Side-chain substitutions at a minibinder interface

The starting design was a 69-residue minibinder of three helices, two of which lay against its target, the Activator of Hsp90 ATPase homologue 1/2-like C-terminal domain-containing protein from the Bacteroidota/Chlorobiota group. All structures and changes in binding were computed, not measured.

Target sequence: MTSEIISATPDREIVTTRIINETRDLVYSAWSDPDHLKNWWGPKGFTNTFHEFDLRPGGKWSFIMHGPEKGNYPNECEFTKVEKPSLIAWKRFSKPLFQVAVTFDEVSENSTKVVFKMIFDTAEECEKLKPFVVDKNEENFDKLEIELSKMK

Starting design: SEEDRQVDAISREFRRFQREAKRRGLDSPELLRLMDRVEYSLIYGPLSQLKYDFRRFRRQFFRDLRRSQ

This is the structural model for those sequences.
């Protein structure tokens, strides 16, 4: 990873968008509070062990994802932008390398548009992962909506 | 980098095996589980885990292929 970015050309991005019928503050807190984030992060059947979660620019996010097939996937990340309640971004230091930007926009008082971007250094790296990622990101958002229902 | 070349090679070969499994109707529970592990390793895992998962998937693919013949 060479620079901290929140957008790139479309051939370097994998974008998942969802409109969620919850307030922006609630949706943002599901991402910003590690006690909530650890419950829903990852595709269907995944659980998490967080070692560090320092939500500030330059802060570390170190965790292990535990897959339903008993795989364990260590992740080492650094937050690059934290602009409450509208933007969280980070970069990975563990392979595969990519950056993520999540934006939260009010559609109405009780509805939030979430745009989740995975951003790659090259179109080739992006194309390599795209076939495997799209459905998994949708599963992850399904888990987010379940977590949000428990937070009210 | 050398690591990037190895990941690319595994990814291309894995996608070929996925297409072939679909074409032949190979869908045993263990094959599908190992397919998932390779996909998770491609997205989240280190190269060492990807290599391990892919070797196991490949072995299972050929096991299933022999049984289907």
């Amino acid at each position: 990873m060479t620079s901290e970015i929140i957008s790139a050309t479309p051939d370097r991005e994998i974008v998942t968008t969802r409109i969620i019928n919850e307030t922006r503050d609630l949706v943002y807190s599901a991402w910003s509070d590690p006690d909530h984030l650890k419950n829903w992060w990852g595709p269907k059947g995944f659980t998490n062990t967080f070692h560090e979660f320092d939500l500030r620019p330059g802060g570390k996010w170190s965790f292990i994802m535990h897959g339903p097939e008993k795989g364990n996937y260590p992740n080492e990340c650094e937050f690059t932008k934290v602009e409450k309640p509208s933007l969280i971004a980070w970069k990975r230091f563990s392979k595969p390398l990519f950056q993520v930007a999540v934006t939260f926009d009010e559609v109405s008082e009780n509805s939030t548009k979430v745009v989740f971007k995975m951003i790659f250094d090259t179109a080739e790296e992006c194309e390599k992962l795209k076939p495997f990622v799209v459905d998994k990101n949708e599963e992850n958002f399904d888990k987010l909506e379940i977590e949000l229902s428990k937070m009210k | 980098s050398e690591e990037d070349r190895q990941v690319d090679a595994i990814s291309r070969e894995f996608r070929r095996f996925q297409r072939e499994a679909k074409r032949r109707g190979l869908d045993s529970p263990e094959l599908l589980r190992l397919m998932d592990r390779v996909e998770y390793s491609l997205i989240y895992g280190p190269l060492s885990q990807l290599k391990y998962d892919f070797r196991r998937f490949r072995r299972q693919f050929f096991r299933d292929l022999r049984r289907s013949q």

The binder's first helix ran along target residues K128 and F132. Its second helix set L42 and I43 against that same F132, placed Y40 and Y44 on a patch formed by the target's P43, F46, M65 and Y73, and brought R33 and R37 to the target's acidic loop residue E69. Each design below was made from, and compared with, the best so far, called the working design.

In D27N+L42F, the binder's loop residue D27 had no lasting target contact, while L42 lay against target F132. The pair was predicted to render the binder less potent at binding. N27 stayed free and F42 still met F132, but binder S11 lost target K128. The larger ring may have shifted the fit, though its effect was not isolated.

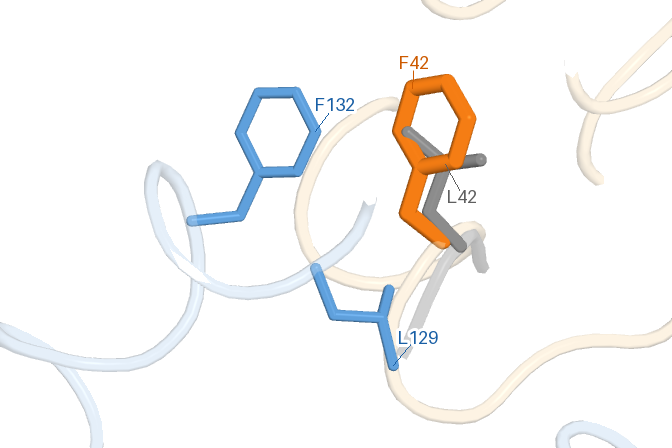
L42F beside target L129 and F132, with the old side chain gray, the new one orange and target residues blue. Dashes in these pictures mark polar contacts in a single prediction; the text goes by what most predictions agree on, which may be fewer bonds.

V7S+S41A replaced a valine resting on target K128 and a serine grazing target Y73. The model suggested that affinity was higher than before, and this became the working design. S7 formed a hydrogen bond to K128, while A41 remained marginal. A hydroxyl plausibly suited the lysine's charged tip, although alanine may also have stabilized the second helix.

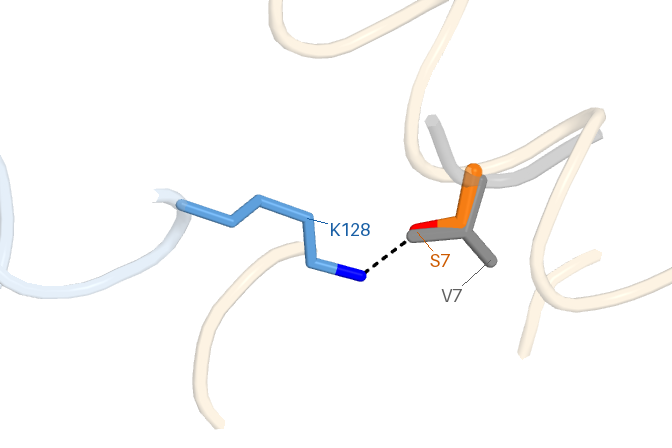
V7S beside target K128.

The next change was R37N+Y40V, where R37 had touched target E69 and Y40 had spanned target F46, E69, Y73 and K136. The predicted hold on the target was looser. N37 hydrogen-bonded to E69, and V40 kept all the tyrosine's partners except E69. In these surroundings, the shorter side chains may have covered the target less well.

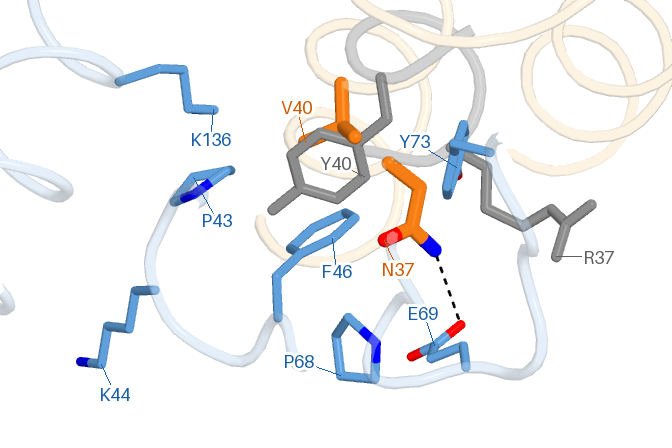
Y40V and R37N near target F46, E69, Y73 and K136.

S11A+E30R+Y44R altered S11, which touched target K128, E30, which had no steady partner, and Y44, which lay on target P43, M65 and Y73. Together they were predicted to render the binder far less potent at binding. No reliable bound arrangement emerged, so contacts could not explain the loss.

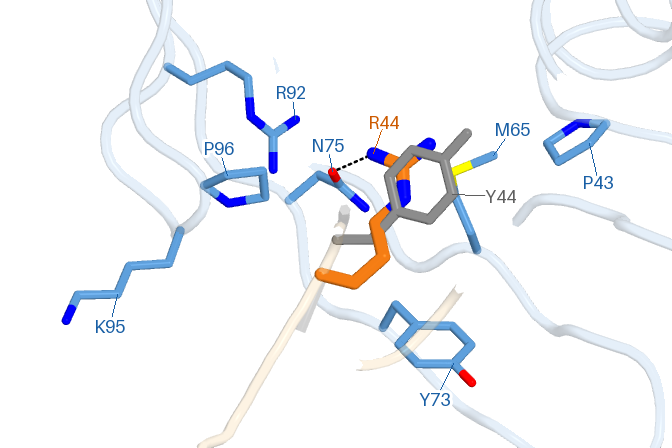
Y44R near target P43, M65, Y73 and N75.

Y40W+I43L+Y44F changed both binder tyrosines bordering target Y73, along with I43, which contacted target F132, V133 and K136. The model suggested much lower affinity. W40 reached target P43 and F132, L43 traded V133 and K136 for L129, and F44 left its patch for target P96. The S7 hydrogen bond also vanished. Individually conservative substitutions apparently added up to a different fit.

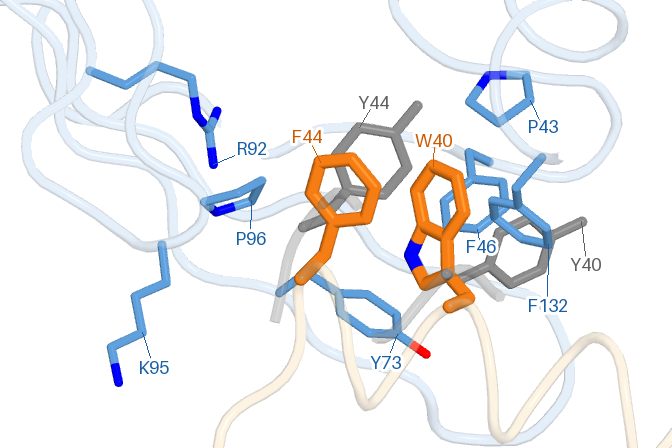
Y40W and Y44F among target P43, F46, Y73, P96 and F132.

In R37Y+E39Q, R37 had rested on target E69, while E39 had touched target F132 and formed a salt bridge with target K136. The predicted hold was far looser, and the binder could not be placed with confidence. Glutamine cannot keep that salt bridge, a possible cost that could not be separated from the new tyrosine's bulk.

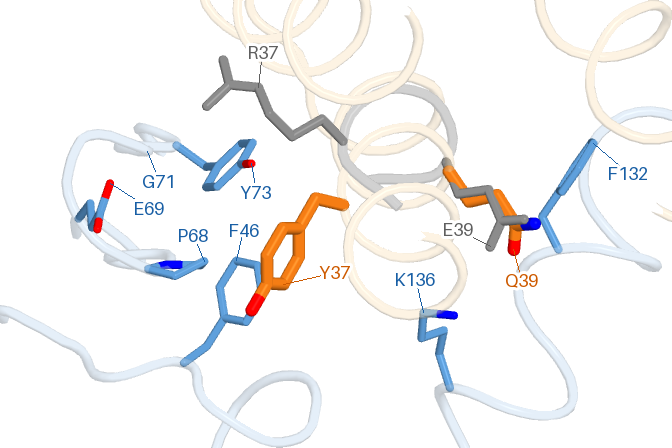
R37Y and E39Q near target E69, F132 and K136.

S1A+D4F changed S1, which brushed target K95, and D4, which paired with that lysine but sat near the like-charged target E125. The binder was expected to remain about equally potent at binding, and the working design was kept. A1 made no lasting contact, while F4 lay on target E124, E125 and K128. This packing may have offset the loss of salt bridges from binder D4 and D8.

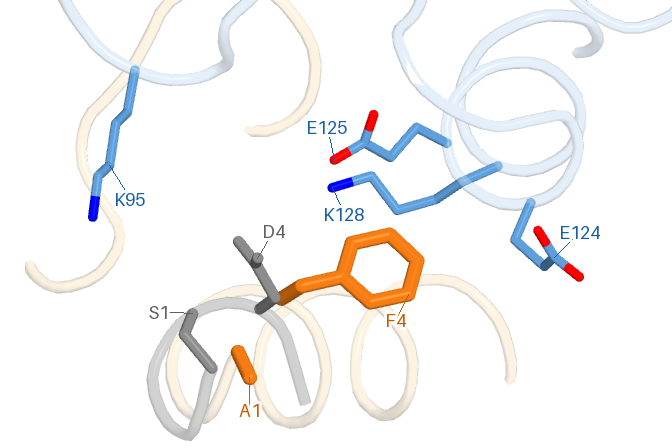
D4F and S1A near target K95, E124, E125 and K128.

R15E+R33E+Y40A replaced R15, on target P131 and F132, R33, on target E69, and the broadly engaged Y40. The model put affinity far lower than before. E15 retained only F132, A40 retained only target F46 and Y73, and E33 brought a negative charge beside E69. Repulsion and reduced packing probably both contributed.

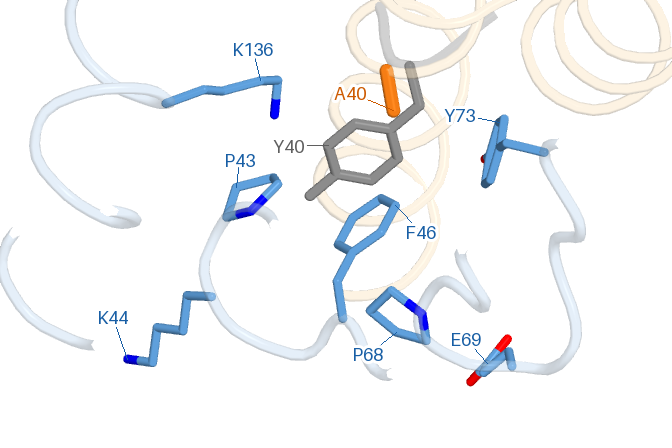
Y40A near target F46, E69, Y73 and K136.

Y40L+L42K exchanged the tyrosine lying on target F46 and Y73 and the leucine on target F132. The computed hold was much looser, with no dependable placement of the binder. Burying a lysine's charge at a nonpolar contact may have been costly, but L40 could also have been responsible.

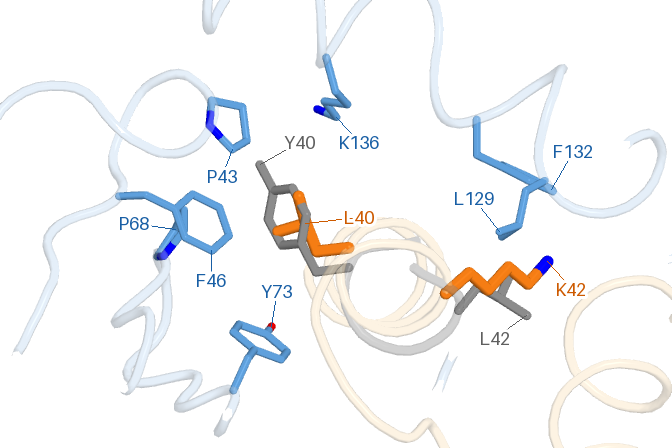
Y40L and L42K near target F46, Y73, L129 and F132.

In S7E+L42F, S7 had hydrogen-bonded to target K128 and L42 had touched target F132. The pair was predicted to leave the binder far less potent at binding. Despite its opposite charge, E7 only grazed K128, which drew binder D4 away from target K95. F42 kept F132, but binder S11 lost K128, as in the earlier L42F design, hinting that the ring disturbed the seating of the first helix.

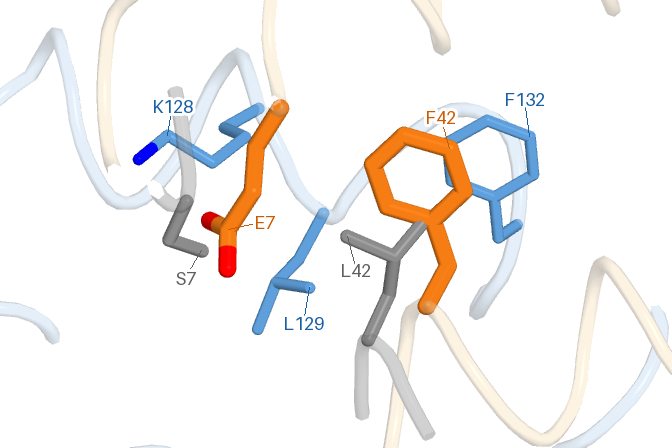
L42F and S7E beside target K128, L129 and F132.

S11A+Y44R replaced the serine against target K128 and the tyrosine on target P43, M65 and Y73. The model suggested far lower affinity and gave no trustworthy complex to inspect. The pair was therefore damaging without E30R, although the share of each substitution remained unknown.

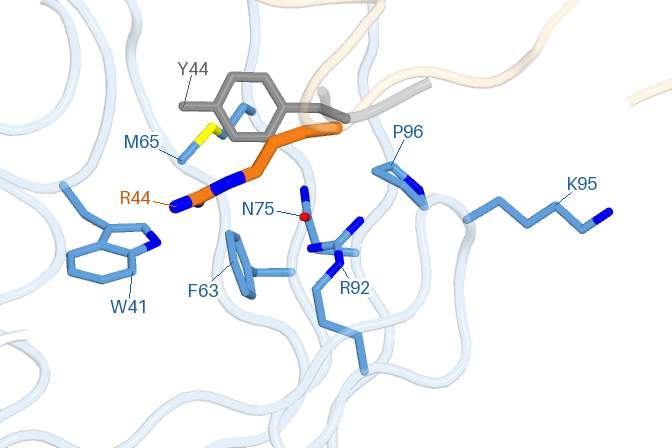
Y44R near target M65, N75, R92 and P96.

The next change, R37N+Y40V+Y44R, replaced the arginine on target E69 and both tyrosines on the patch around target F46, M65 and Y73. The predicted hold was tighter, and this became the working design. N37 hydrogen-bonded to the backbone of E69 and made a backbone hydrogen bond with Y73, while V40 touched F46, Y73 and target K136. R44 lay along M65, with a hydrogen bond to target N75 and a backbone hydrogen bond with target R92, despite the nearby like charge. Binder R33 gained a salt bridge to E69, although S7 lost its hydrogen bond.

Both R37N+Y40V and the earlier designs containing Y44R had fared poorly. Perhaps smaller residues at 37 and 40 let the helix settle where R44 could find its partners. The comparison was imperfect, however, because the earlier Y44R designs also carried S11A.

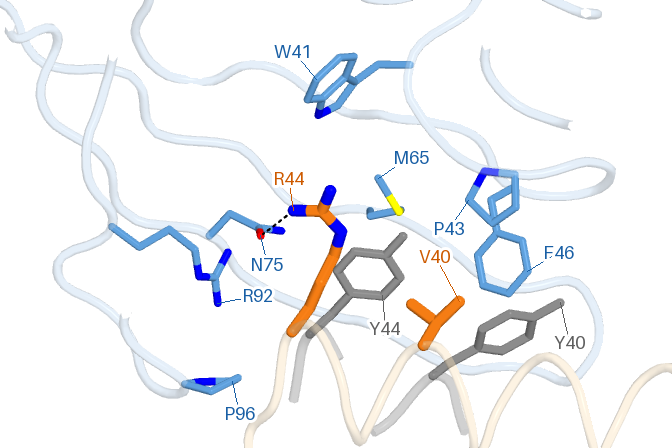
Y44R and Y40V among target F46, M65, N75 and R92.

S11G+E39I+A41R altered S11, now skimming target F132, E39, paired with target K136, and A41, now against target Y73. These substitutions were predicted to make the binder much less potent at binding. Each new residue kept the same neighbors, but I39 could not form the salt bridge, and binder R33, L34 and D36 lost contacts with target loops. The missing charge, crowding by arginine or helix weakening by glycine could each have mattered.

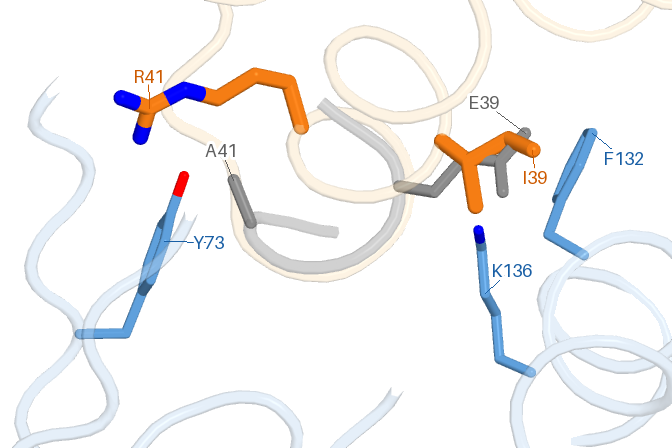
E39I and A41R beside target Y73, F132 and K136.

In Q18W+R56N, Q18 had lightly touched target F132, while R56, on the third helix, had held target E69 through a salt bridge and a hydrogen bond to its backbone. The model indicated far lower affinity. Neither new residue engaged the target steadily, and binder R15 lost target P131. Asparagine probably lacked the reach and charge to hold E69, though W18 may have added to the loss.

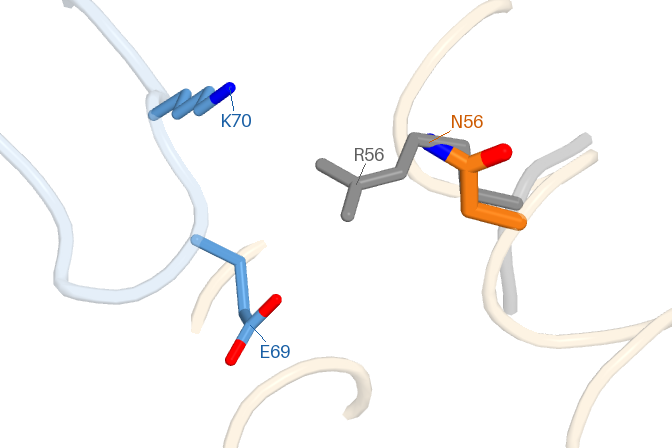
R56N near target E69 and K70.

E3D+R15F changed a glutamate at the edge of target K95 and the arginine lying across target P131 and F132. The modelled hold was looser. D3 had no steady partner, F15 kept only F132, and binder I43 lost its contact with that ring. Arginine's long, flexible chain may have spanned this stretch of target helix better.

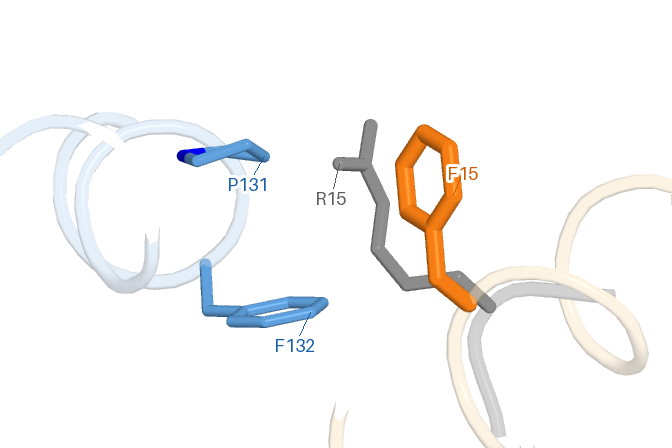
R15F beside target P131 and F132.

N37A+E39W+V40M replaced the asparagine bonded to target E69, the glutamate paired with target K136 and the valine on target F46 and Y73. The combination was predicted to render the binder far less potent at binding, and its position on the target became uncertain. Removing polar anchors while adding bulk at 39 and 40 was a plausible cause.

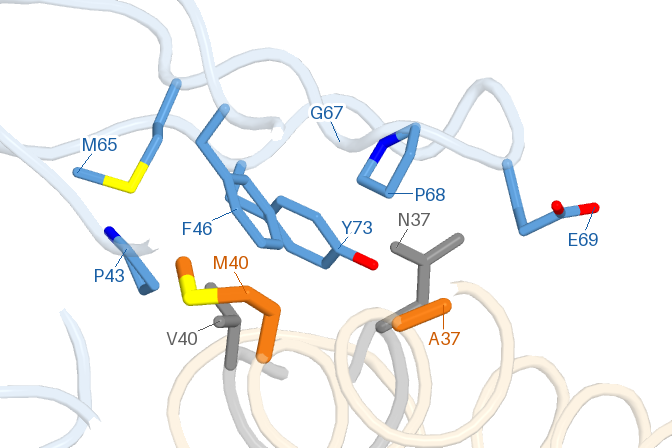
V40M and N37A near target F46, E69 and Y73.

In F14V+E30R, F14 had rested on target F132, and E30 had made no lasting contact. The model suggested higher affinity than before, and this became the working design. V14 still touched F132, while R30 formed a salt bridge with target E69. Binder S7 regained its hydrogen bond to target K128, and S11 met K128 and F132, although I43 left F132. Better charge matching and closer seating of the first helix may both have helped.

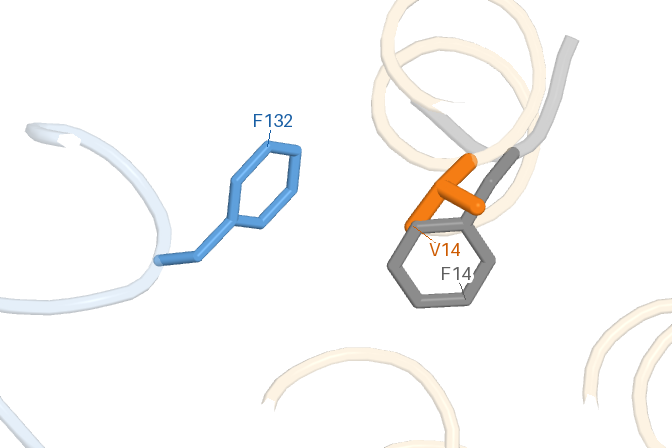
F14V beside target F132.

N37L+G45S changed N37, bonded to target E69 and Y73, and the loop residue G45, which skirted target Y73, K95 and P96. The predicted hold was far looser, with no convincing bound structure. Leucine cannot make side-chain hydrogen bonds, and serine restricts a turn more than glycine does, so either could have disrupted the fit.

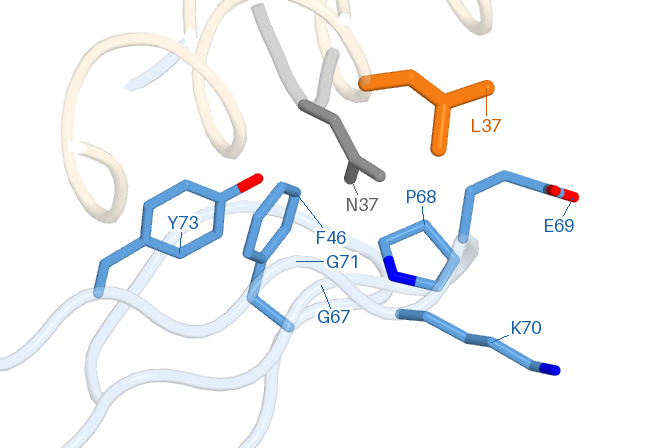
N37L, laid onto the earlier design's pose, near target P68, E69 and Y73.

The best design overall carried V7S+F14V+E30R+R37N+Y40V+S41A+Y44R. It was predicted to bind far better than the starting design, with a confidently modelled interface.

Final design: SEEDRQSDAISREVRRFQREAKRRGLDSPRLLRLMDNVEVALIRGPLSQLKYDFRRFRRQFFRDLRRSQ

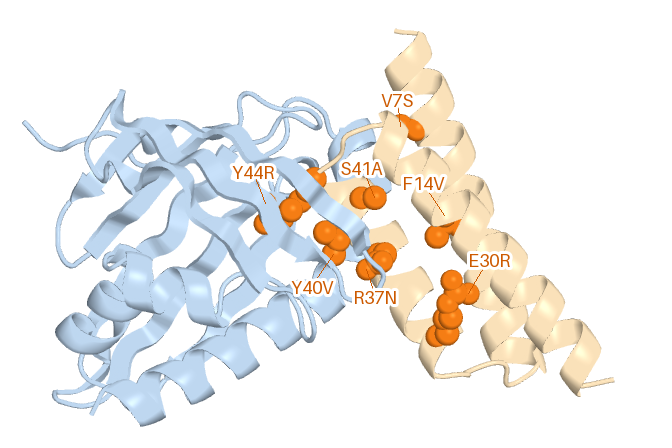
The final complex, with the target pale blue, the binder pale orange and side chains that differ from the start as orange spheres.

The predictions favored a binder that surrounded target E69 with positive charge, from arginines at 30, 33 and 56, and bonded to its backbone through N37. They also favored acidic binder residues at 36 and 39 opposite target K136. Along target K128, P131 and F132, the preferred binder set was small polar S7 and S11, nonpolar V14 and L42, and the long R15. Compact V40 and A41 suited the patch around target F46 and Y73, with binder I43 on target F98 and V133 and binder R44 reaching target M65 and N75. N37, V40 and R44 were favored only when introduced together.

The predictions disfavored designs that put acid at binder position 33, removed the charge at 39 or 56, placed phenylalanine or lysine at 42, or made 37 nonpolar. Because every substitution came with others, these preferences applied most securely to the combinations tried.